# Reshaping a minibinder against urease accessory protein UreE

An arginine on a β-strand marks this site on UreE, a urease accessory protein from Gammaproteobacteria, with more basic residues and a pair of aspartates nearby. The structures are models, and every effect on binding described here comes from calculation rather than experiment.

The target sequence, which may cover only one domain: MIIYTNKISVEESTGLSVYEEVALTFDDRKRGRLKFTTLSGVEAGFQIERGQVLRHGSFLISENGQALKVCAKQEQVSSAYIDNAVLFARACYHLGNRHVPLQIGEGFLRFQEDYVLDDMLHGLGVHVKHELAVFEPENGAYSKGGHSHSHEHGHSHEHSHE

The starting binder, 80 residues long: QEEIPEDDLFTSEELEEFRKQRPGIYEYYRQRFAENPDLSPDERRMAELLALRDRGEFDDDDEADFFLLYRRVQEEEERQ

Co-folded model of the target and the binder:
Amino acid sequence: MIIYTNKISVEESTGLSVYEEVALTFDDRKRGRLKFTTLSGVEAGFQIERGQVLRHGSFLISENGQALKVCAKQEQVSSAYIDNAVLFARACYHLGNRHVPLQIGEGFLRFQEDYVLDDMLHGLGVHVKHELAVFEPENGAYSKGGHSHSHEHGHSHEHSHE
Amino acid sequence: QEEIPEDDLFTSEELEEFRKQRPGIYEYYRQRFAENPDLSPDERRMAELLALRDRGEFDDDDEADFFLLYRRVQEEEERQ
């Protein structure tokens, strides 16, 4: 079984031959280790540094130099499609108060299915659609790794994980 | 004491099945370790992870560690 051990940068992935591909949900893409079946039907795994989220199109590399492309899998989500800017902002505010992973896109909000959140949004006059979609929620404002300047200025804010 | 091997991984399905046992599974081992404090290395690491949970410092990676240790302990007990 091939084990992928390192995430590589977008620049390092340029022109790289894809050895295998995998489609994973958000919950799986935020783990430091996982066993999975590739799109070609092969069992594989990864074990990478903790505290990383594998975004759609991320590449992992094995100790033998083989590249795995990680794709975001469609999964069950609640989507709110909102054209009114004030209503959109109000929905973001109330969802933010619940401390749940939230995807904020142009004209839509997305979160993992939760009937309590659906009911809350219905109470605001927001229609919620249950669908299969890619889920890539926002990073926290002070999340590690996503806000690093070349020097560690933000590390004194504590870790949001380990 | 042994480290968790690289090939000692888990699938999404295995973790989801484990998650159905929460929070009871954590309470079970907390009580078990309090009643029998002569812990193996694996059980000692599980107890340390439970302490992190009690402090609200237990993240997804800690859960993965606990699950793998739980699986090893349970498999060893089933061989008895």

In the starting model, binder loop residues L9, F10 and T11 lay along the target strand from R33 to K35. In the binder's first helix, S12 hydrogen-bonded to target D28 and L15 rested against target R31. The fourth helix presented D60 to target K30, D61 to target G32 and R50, and D65 to target R33 and R50. Each variant was made from the best design so far and compared with it.

## S12G/D60E

With S12G/D60E in place, the binder was predicted to bind worse. The model could not place this variant reliably, so the fate of S12's hydrogen bond to target D28 and D60's salt bridge with target K30 was unknown. Glycine removes a hydroxyl and can loosen a helix, while glutamate moves the charge farther out, but neither change could be blamed alone. Both were dropped.

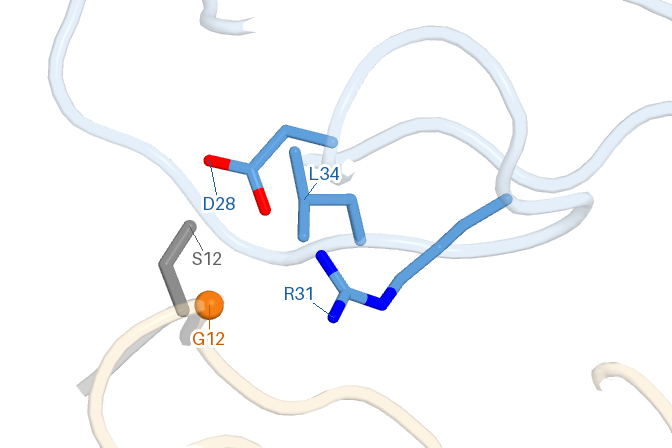
S12G is shown with target D28, R31 and L34; in the close-ups, the old side chain is gray, the new one orange and target residues blue. Dashes in these pictures mark polar contacts in a single prediction; only those that persist from model to model count as bonds in the text.

## A64Y

Introduced into the fourth helix, A64Y brought a large improvement in predicted binding. The alanine had made no steady contact, whereas the tyrosine packed against target R33, and the backbone of binder D61 gained a hydrogen bond to that arginine. Binder F10 lost its packing on target R31 and R33, and binder L68 left R33. A likely explanation is that the longer side chain engaged an arginine that alanine could not reach. The change was kept.

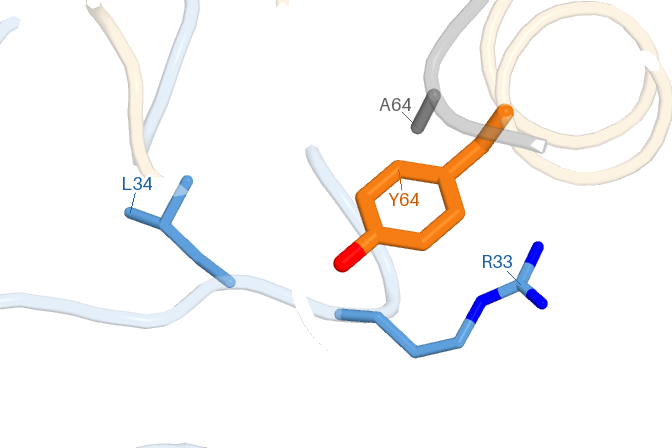
A64Y is shown with target R33 and L34.

## F10N

F10N deserved a look because it impaired predicted binding. The asparagine kept this loop position's backbone hydrogen bond with target K35 and added a hydrogen bond to target R31. However, the pose shifted: binder D60 and D61 gained contacts with R31, while binder L15 lost its packing there and L9 left target K35. The new polar contacts apparently did not repay the rearrangement, and F10 stayed.

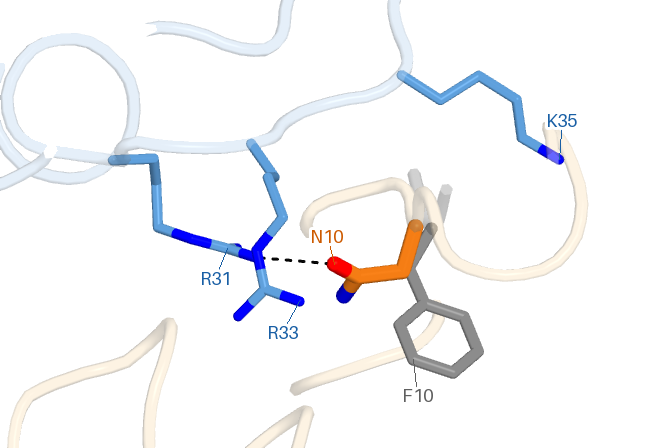
F10N is shown with target R31, R33 and K35.

## F10Q

The binder carrying F10Q was expected to bind about as well as the best design so far. Glutamine preserved the backbone bond with target K35, and binder D61 gained packing on target R31. The phenyl ring thus seemed dispensable, although the shorter asparagine had disturbed the pose where glutamine did not. The change was not adopted.

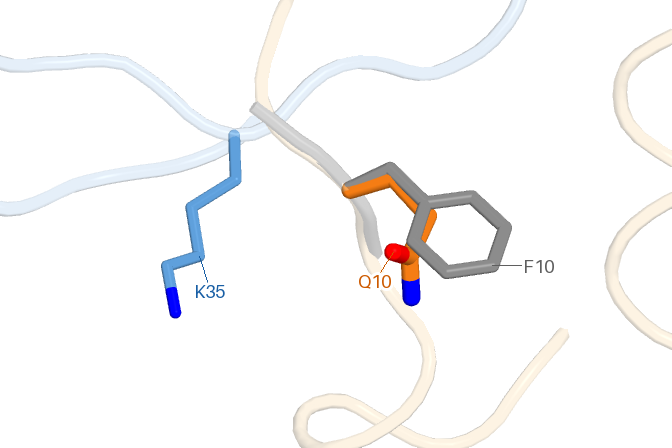
F10Q is shown with target K35.

## E2R

Near the binder's N-terminus, E2R was a neutral change for modelled binding. Neither side chain touched the target consistently, so the reversed charge presumably had no partner to attract or repel. E2 was retained.

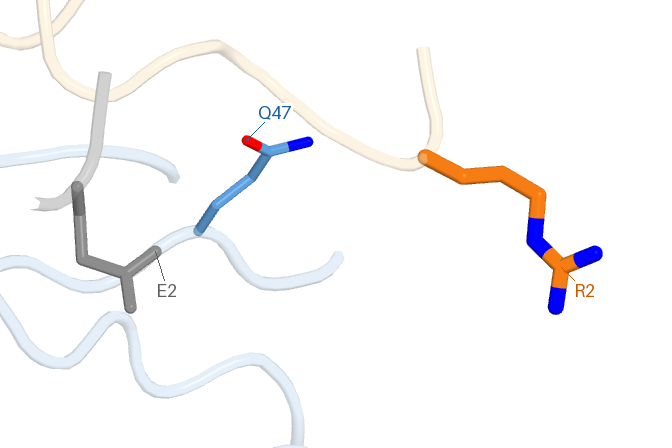
E2R is shown near target Q47, with the old binder laid onto the new pose.

## D61T

D61T was notable for weakening predicted binding. The aspartate in the fourth helix had hydrogen-bonded to the backbone of target G32 and, through its own backbone, to target R33. Threonine lost both bonds and kept only the packing on target R50, while binder E3 came close to the like-charged target E63. A carboxylate probably suits this arginine-lined turn better than a neutral, branched side chain does, and D61 stayed.

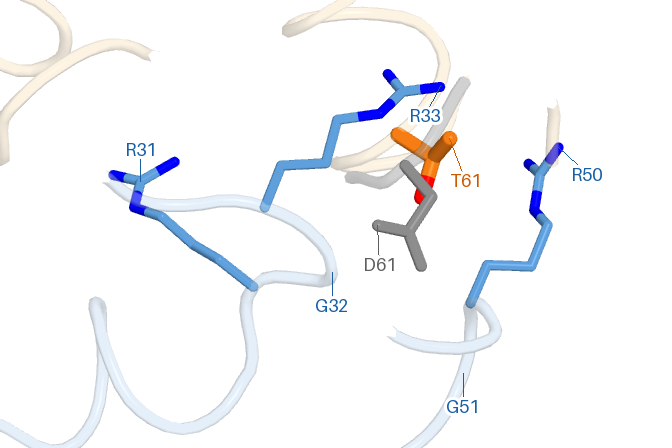
D61T is shown with target R31, G32, R33, R50 and G51.

## D61S/Y64E

With D61S/Y64E in place, the binder was computed to bind far worse. Like threonine, serine at position 61 lost the bonds to target G32 and R33. Glutamate at 64 traded packing on R33 for a salt bridge with target R31. In the shifted pose, binder F10 and L68 returned to R33 and L9 reached target I3, but L15 left R31. Losing D61 plausibly contributed, though the two effects could not be separated. The pair was discarded.

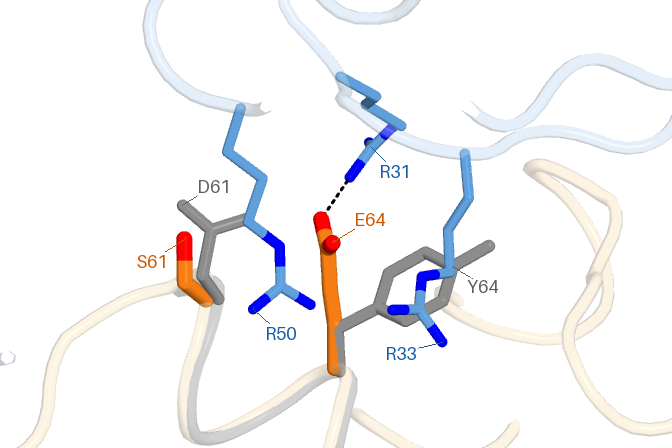
D61S/Y64E is shown with target R31, R33 and R50, with the old binder laid onto the new pose.

## L15W/D59N

Introduced together, L15W/D59N were a large setback for predicted binding. Tryptophan in the first helix packed on target R31, as leucine had. Loop residue D59 had lacked a steady partner, and the asparagine only grazed target H155. The pose moved, and binder D61 lost its backbone bond to target R33. The bulky ring may have displaced the binder, but these modest contact differences did not explain so large a loss. Neither change was kept.

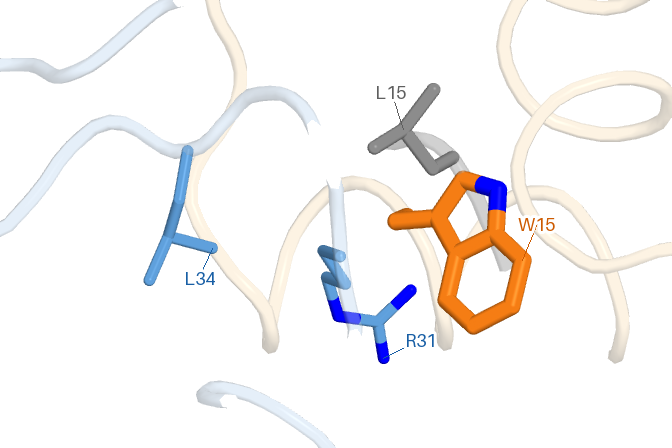
L15W is shown with target R31 and L34.

## F58M

F58M was informative in that it left predicted binding about where it was. Neither residue at this binder loop position made steady contact with the target, so exchanging one hydrophobic side chain for another probably mattered little to the interface. F58 remained.

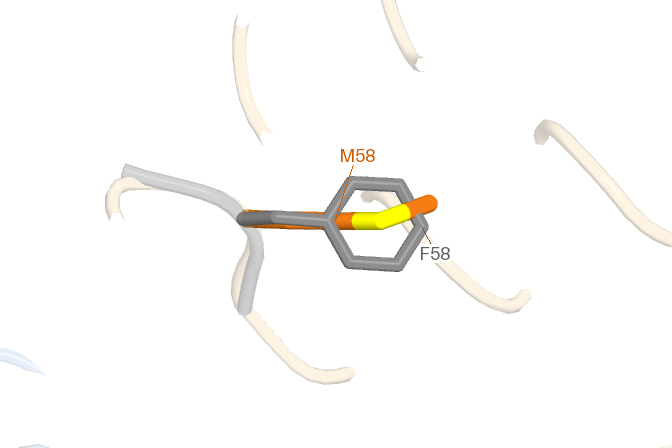
F58M is shown with the old binder laid onto the new pose and no target residue close enough to draw.

## D60I

With D60I in the fourth helix, the binder was predicted to bind better. The aspartate's salt bridge with target K30 gave way to isoleucine packing against target D27, K30 and R31. Binder R19 also gained a salt bridge with D27, and binder D61 packed on R31.

Lysine and arginine carry their charges on long hydrocarbon stems, which offer a surface for nonpolar packing. Covering those stems, and removing an acid from beside target D27, may have been worth more than the lost ion pair. The change joined A64Y in the best design so far.

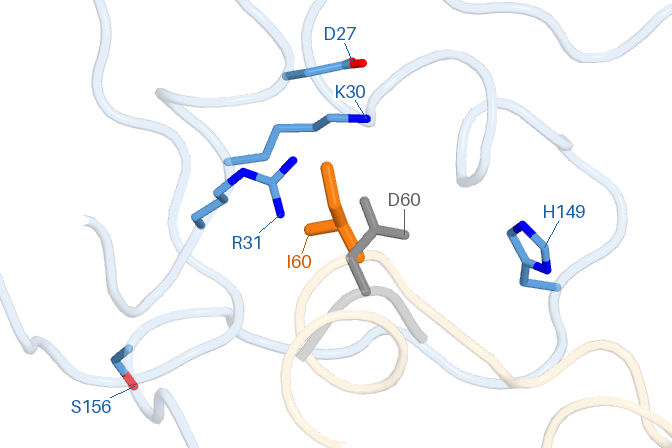
D60I is shown with target D27, K30, R31, H149 and S156.

## E3R/D8E

Introduced into the N-terminal loop, E3R/D8E improved modelled binding. Binder E3 had only brushed target Q47, whereas the arginine packed against it and formed a salt bridge with target E63. Position 8 had no steady contact before or after. The pose shifted, and binder D61 lost its backbone bond to target R33, which suggested that this bond was not essential. The new charge pair was the likelier source of the gain, but neither change was tested alone. Both were carried forward.

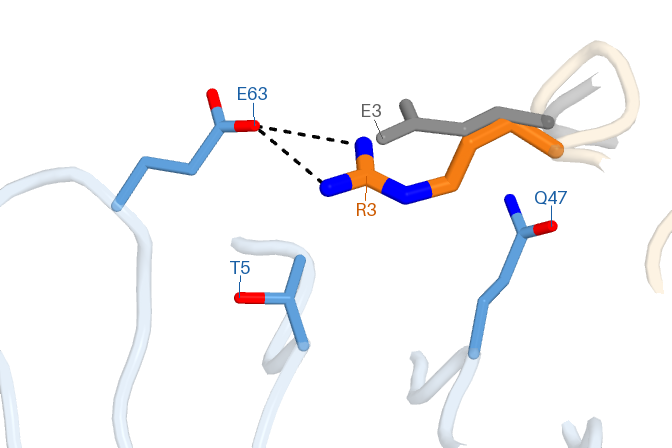
E3R is shown with target T5, Q47 and E63, with the old binder laid onto the new pose.

## D59S

D59S merited attention because it reduced predicted binding. By this stage, binder D59 had acquired a salt bridge with target R50. Serine made no steady contact, the pose shifted, and binder D61 and D62 also lost their salt bridges with R50, while L9 came off target R33. The acids around R50 seemed to work as a group, with one removal unsettling the others. D59 was retained.

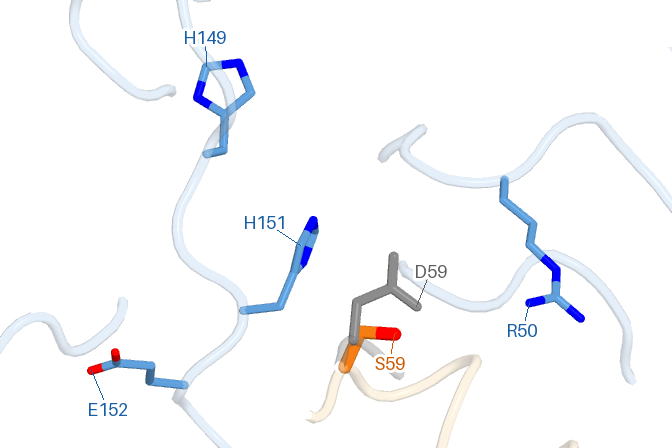
D59S is shown with target R50, H149, H151 and E152.

## I4N

Once I4N was in place, the binder was expected to bind worse. In the N-terminal loop, isoleucine had packed on target R33 while its backbone hydrogen-bonded to target Q47; asparagine held neither contact. As the pose moved, binder R3 lost its salt bridge with target E63 and binder D61 left target R31, although L9 gained packing on target L34. The hydrophobic side chain probably helped pin the loop to the target, and I4 stayed.

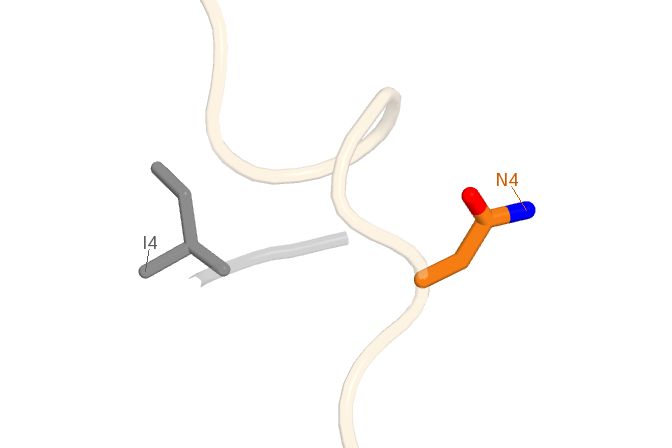
I4N is shown with the old binder laid onto the new pose and no target residue close enough to draw.

## L15D

In the first helix, L15D was a setback for computed binding. Aspartate replaced leucine's packing on target R31 with a salt bridge. Binder D61 regained its backbone bond to target R33, but I4 lost its packing there and binder R19 lost its salt bridge with target D27. Much as at position 60, nonpolar contact appeared to serve better than an opposite charge, perhaps because an exposed ion pair competes with water. The change was rejected.

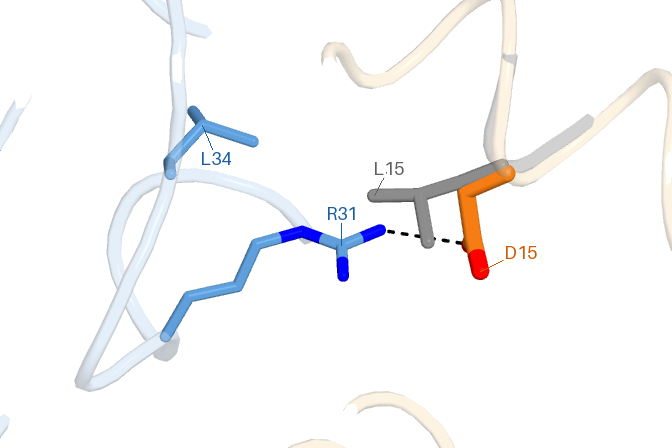
L15D is shown with target R31 and L34.

## Y64D

Y64D was worth a look because it scarcely moved predicted binding. The aspartate gave up tyrosine's packing on target R33 and formed a salt bridge with target R31. In this background, then, position 64 did not need an aromatic ring, and engaging either arginine may have sufficed. The result also cautioned against blaming the acid at 64 for the earlier D61S/Y64E loss. Y64 remained.

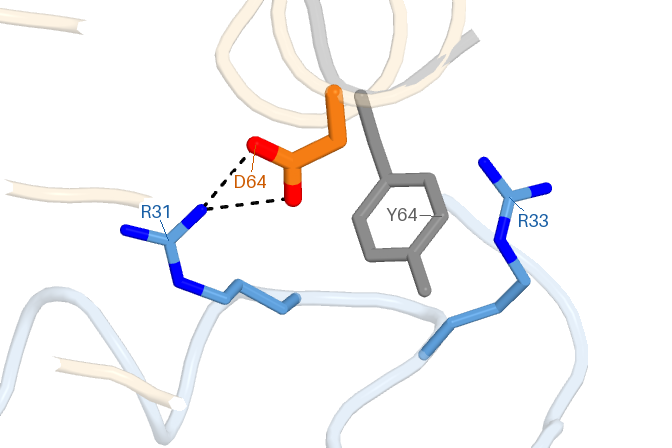
Y64D is shown with target R31 and R33.

## L9Y

With L9Y in the loop, the binder was predicted to bind about the same. Tyrosine kept leucine's contacts with target R33, K35 and Q47 and also reached target M1 and I3. In the shifted pose, binder E8 gained a salt bridge and a backbone hydrogen bond with R33. However, binder I4 lost its bond to Q47, and binder D59 and D61 lost their salt bridges with target R50. Gains and losses apparently cancelled, and L9 was retained.

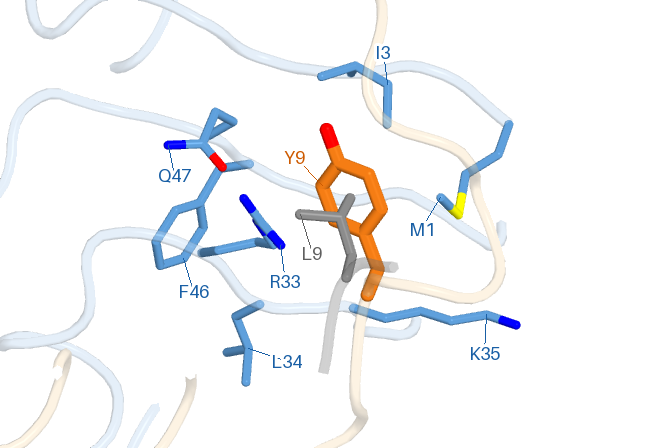
L9Y is shown with target M1, I3, R33, L34, K35, F46 and Q47.

## R3D/I60D

Introduced into this binder, R3D/I60D caused a large drop in predicted binding. Aspartate at position 3 lost the arginine's contacts with target Q47 and E63. At position 60, aspartate packed on target K30 and restored the salt bridge, but no longer covered target D27 or R31. The pose shifted, and binder D61 also left R31. The result agreed with the earlier gains at these positions, without showing how the loss was divided. Both changes were dropped.

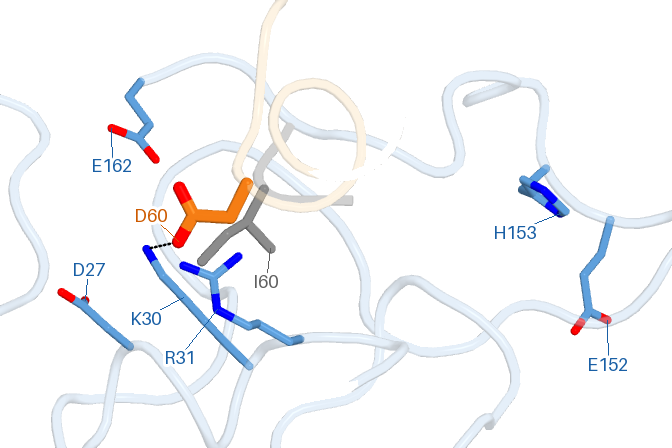
I60D is shown with target D27, K30, R31, E152, H153 and E162.

## The resulting design

The best design overall carried E3R/D8E/D60I/A64Y. It was predicted to bind far better than the start, and its interface was modelled with confidence.

Its sequence: QERIPEDELFTSEELEEFRKQRPGIYEYYRQRFAENPDLSPDERRMAELLALRDRGEFDIDDEYDFFLLYRRVQEEEERQ

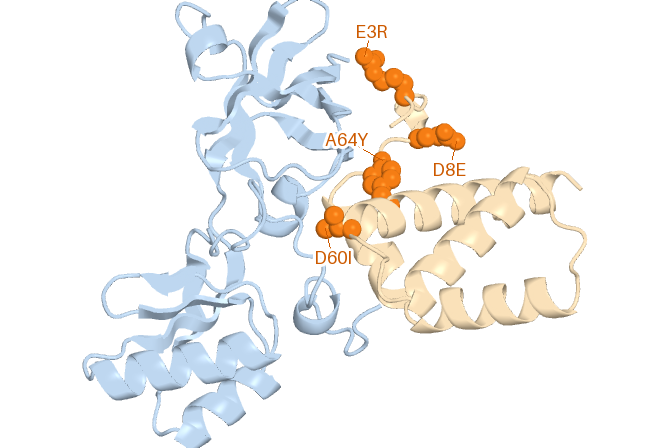
The whole final complex is shown with the target in pale blue, the binder in pale orange and side chains that differ from the start as orange spheres.

## What this target wants from a binder

The predictions favor nonpolar packing against the target's basic side chains, combined with well-placed charges. Binder L15 and I60 covered target R31, with I60 extending to D27 and K30, while binder I4 and L9 lay against target R33. Position 64 did much better with tyrosine than alanine, although aspartate later served about equally well.

Around target R50, the models favor acids: binder D59 and D61, accompanied by D62 and D65, which were never varied. D61 also hydrogen-bonded to the backbone of target G32. At binder position 3, an arginine reaching target E63 appeared useful, though it was only tested alongside another change. Position 10 bonded to target K35 through its backbone and accepted glutamine, while positions 2, 9 and 58 tolerated the replacements tried.

The predictions argue against aspartate at binder positions 15 and 60, asparagine at 4 or 10, and small neutral replacements for D59 or D61. They also discourage adding an acid simply because a basic target residue is near, since the new salt bridge could cost more valuable packing.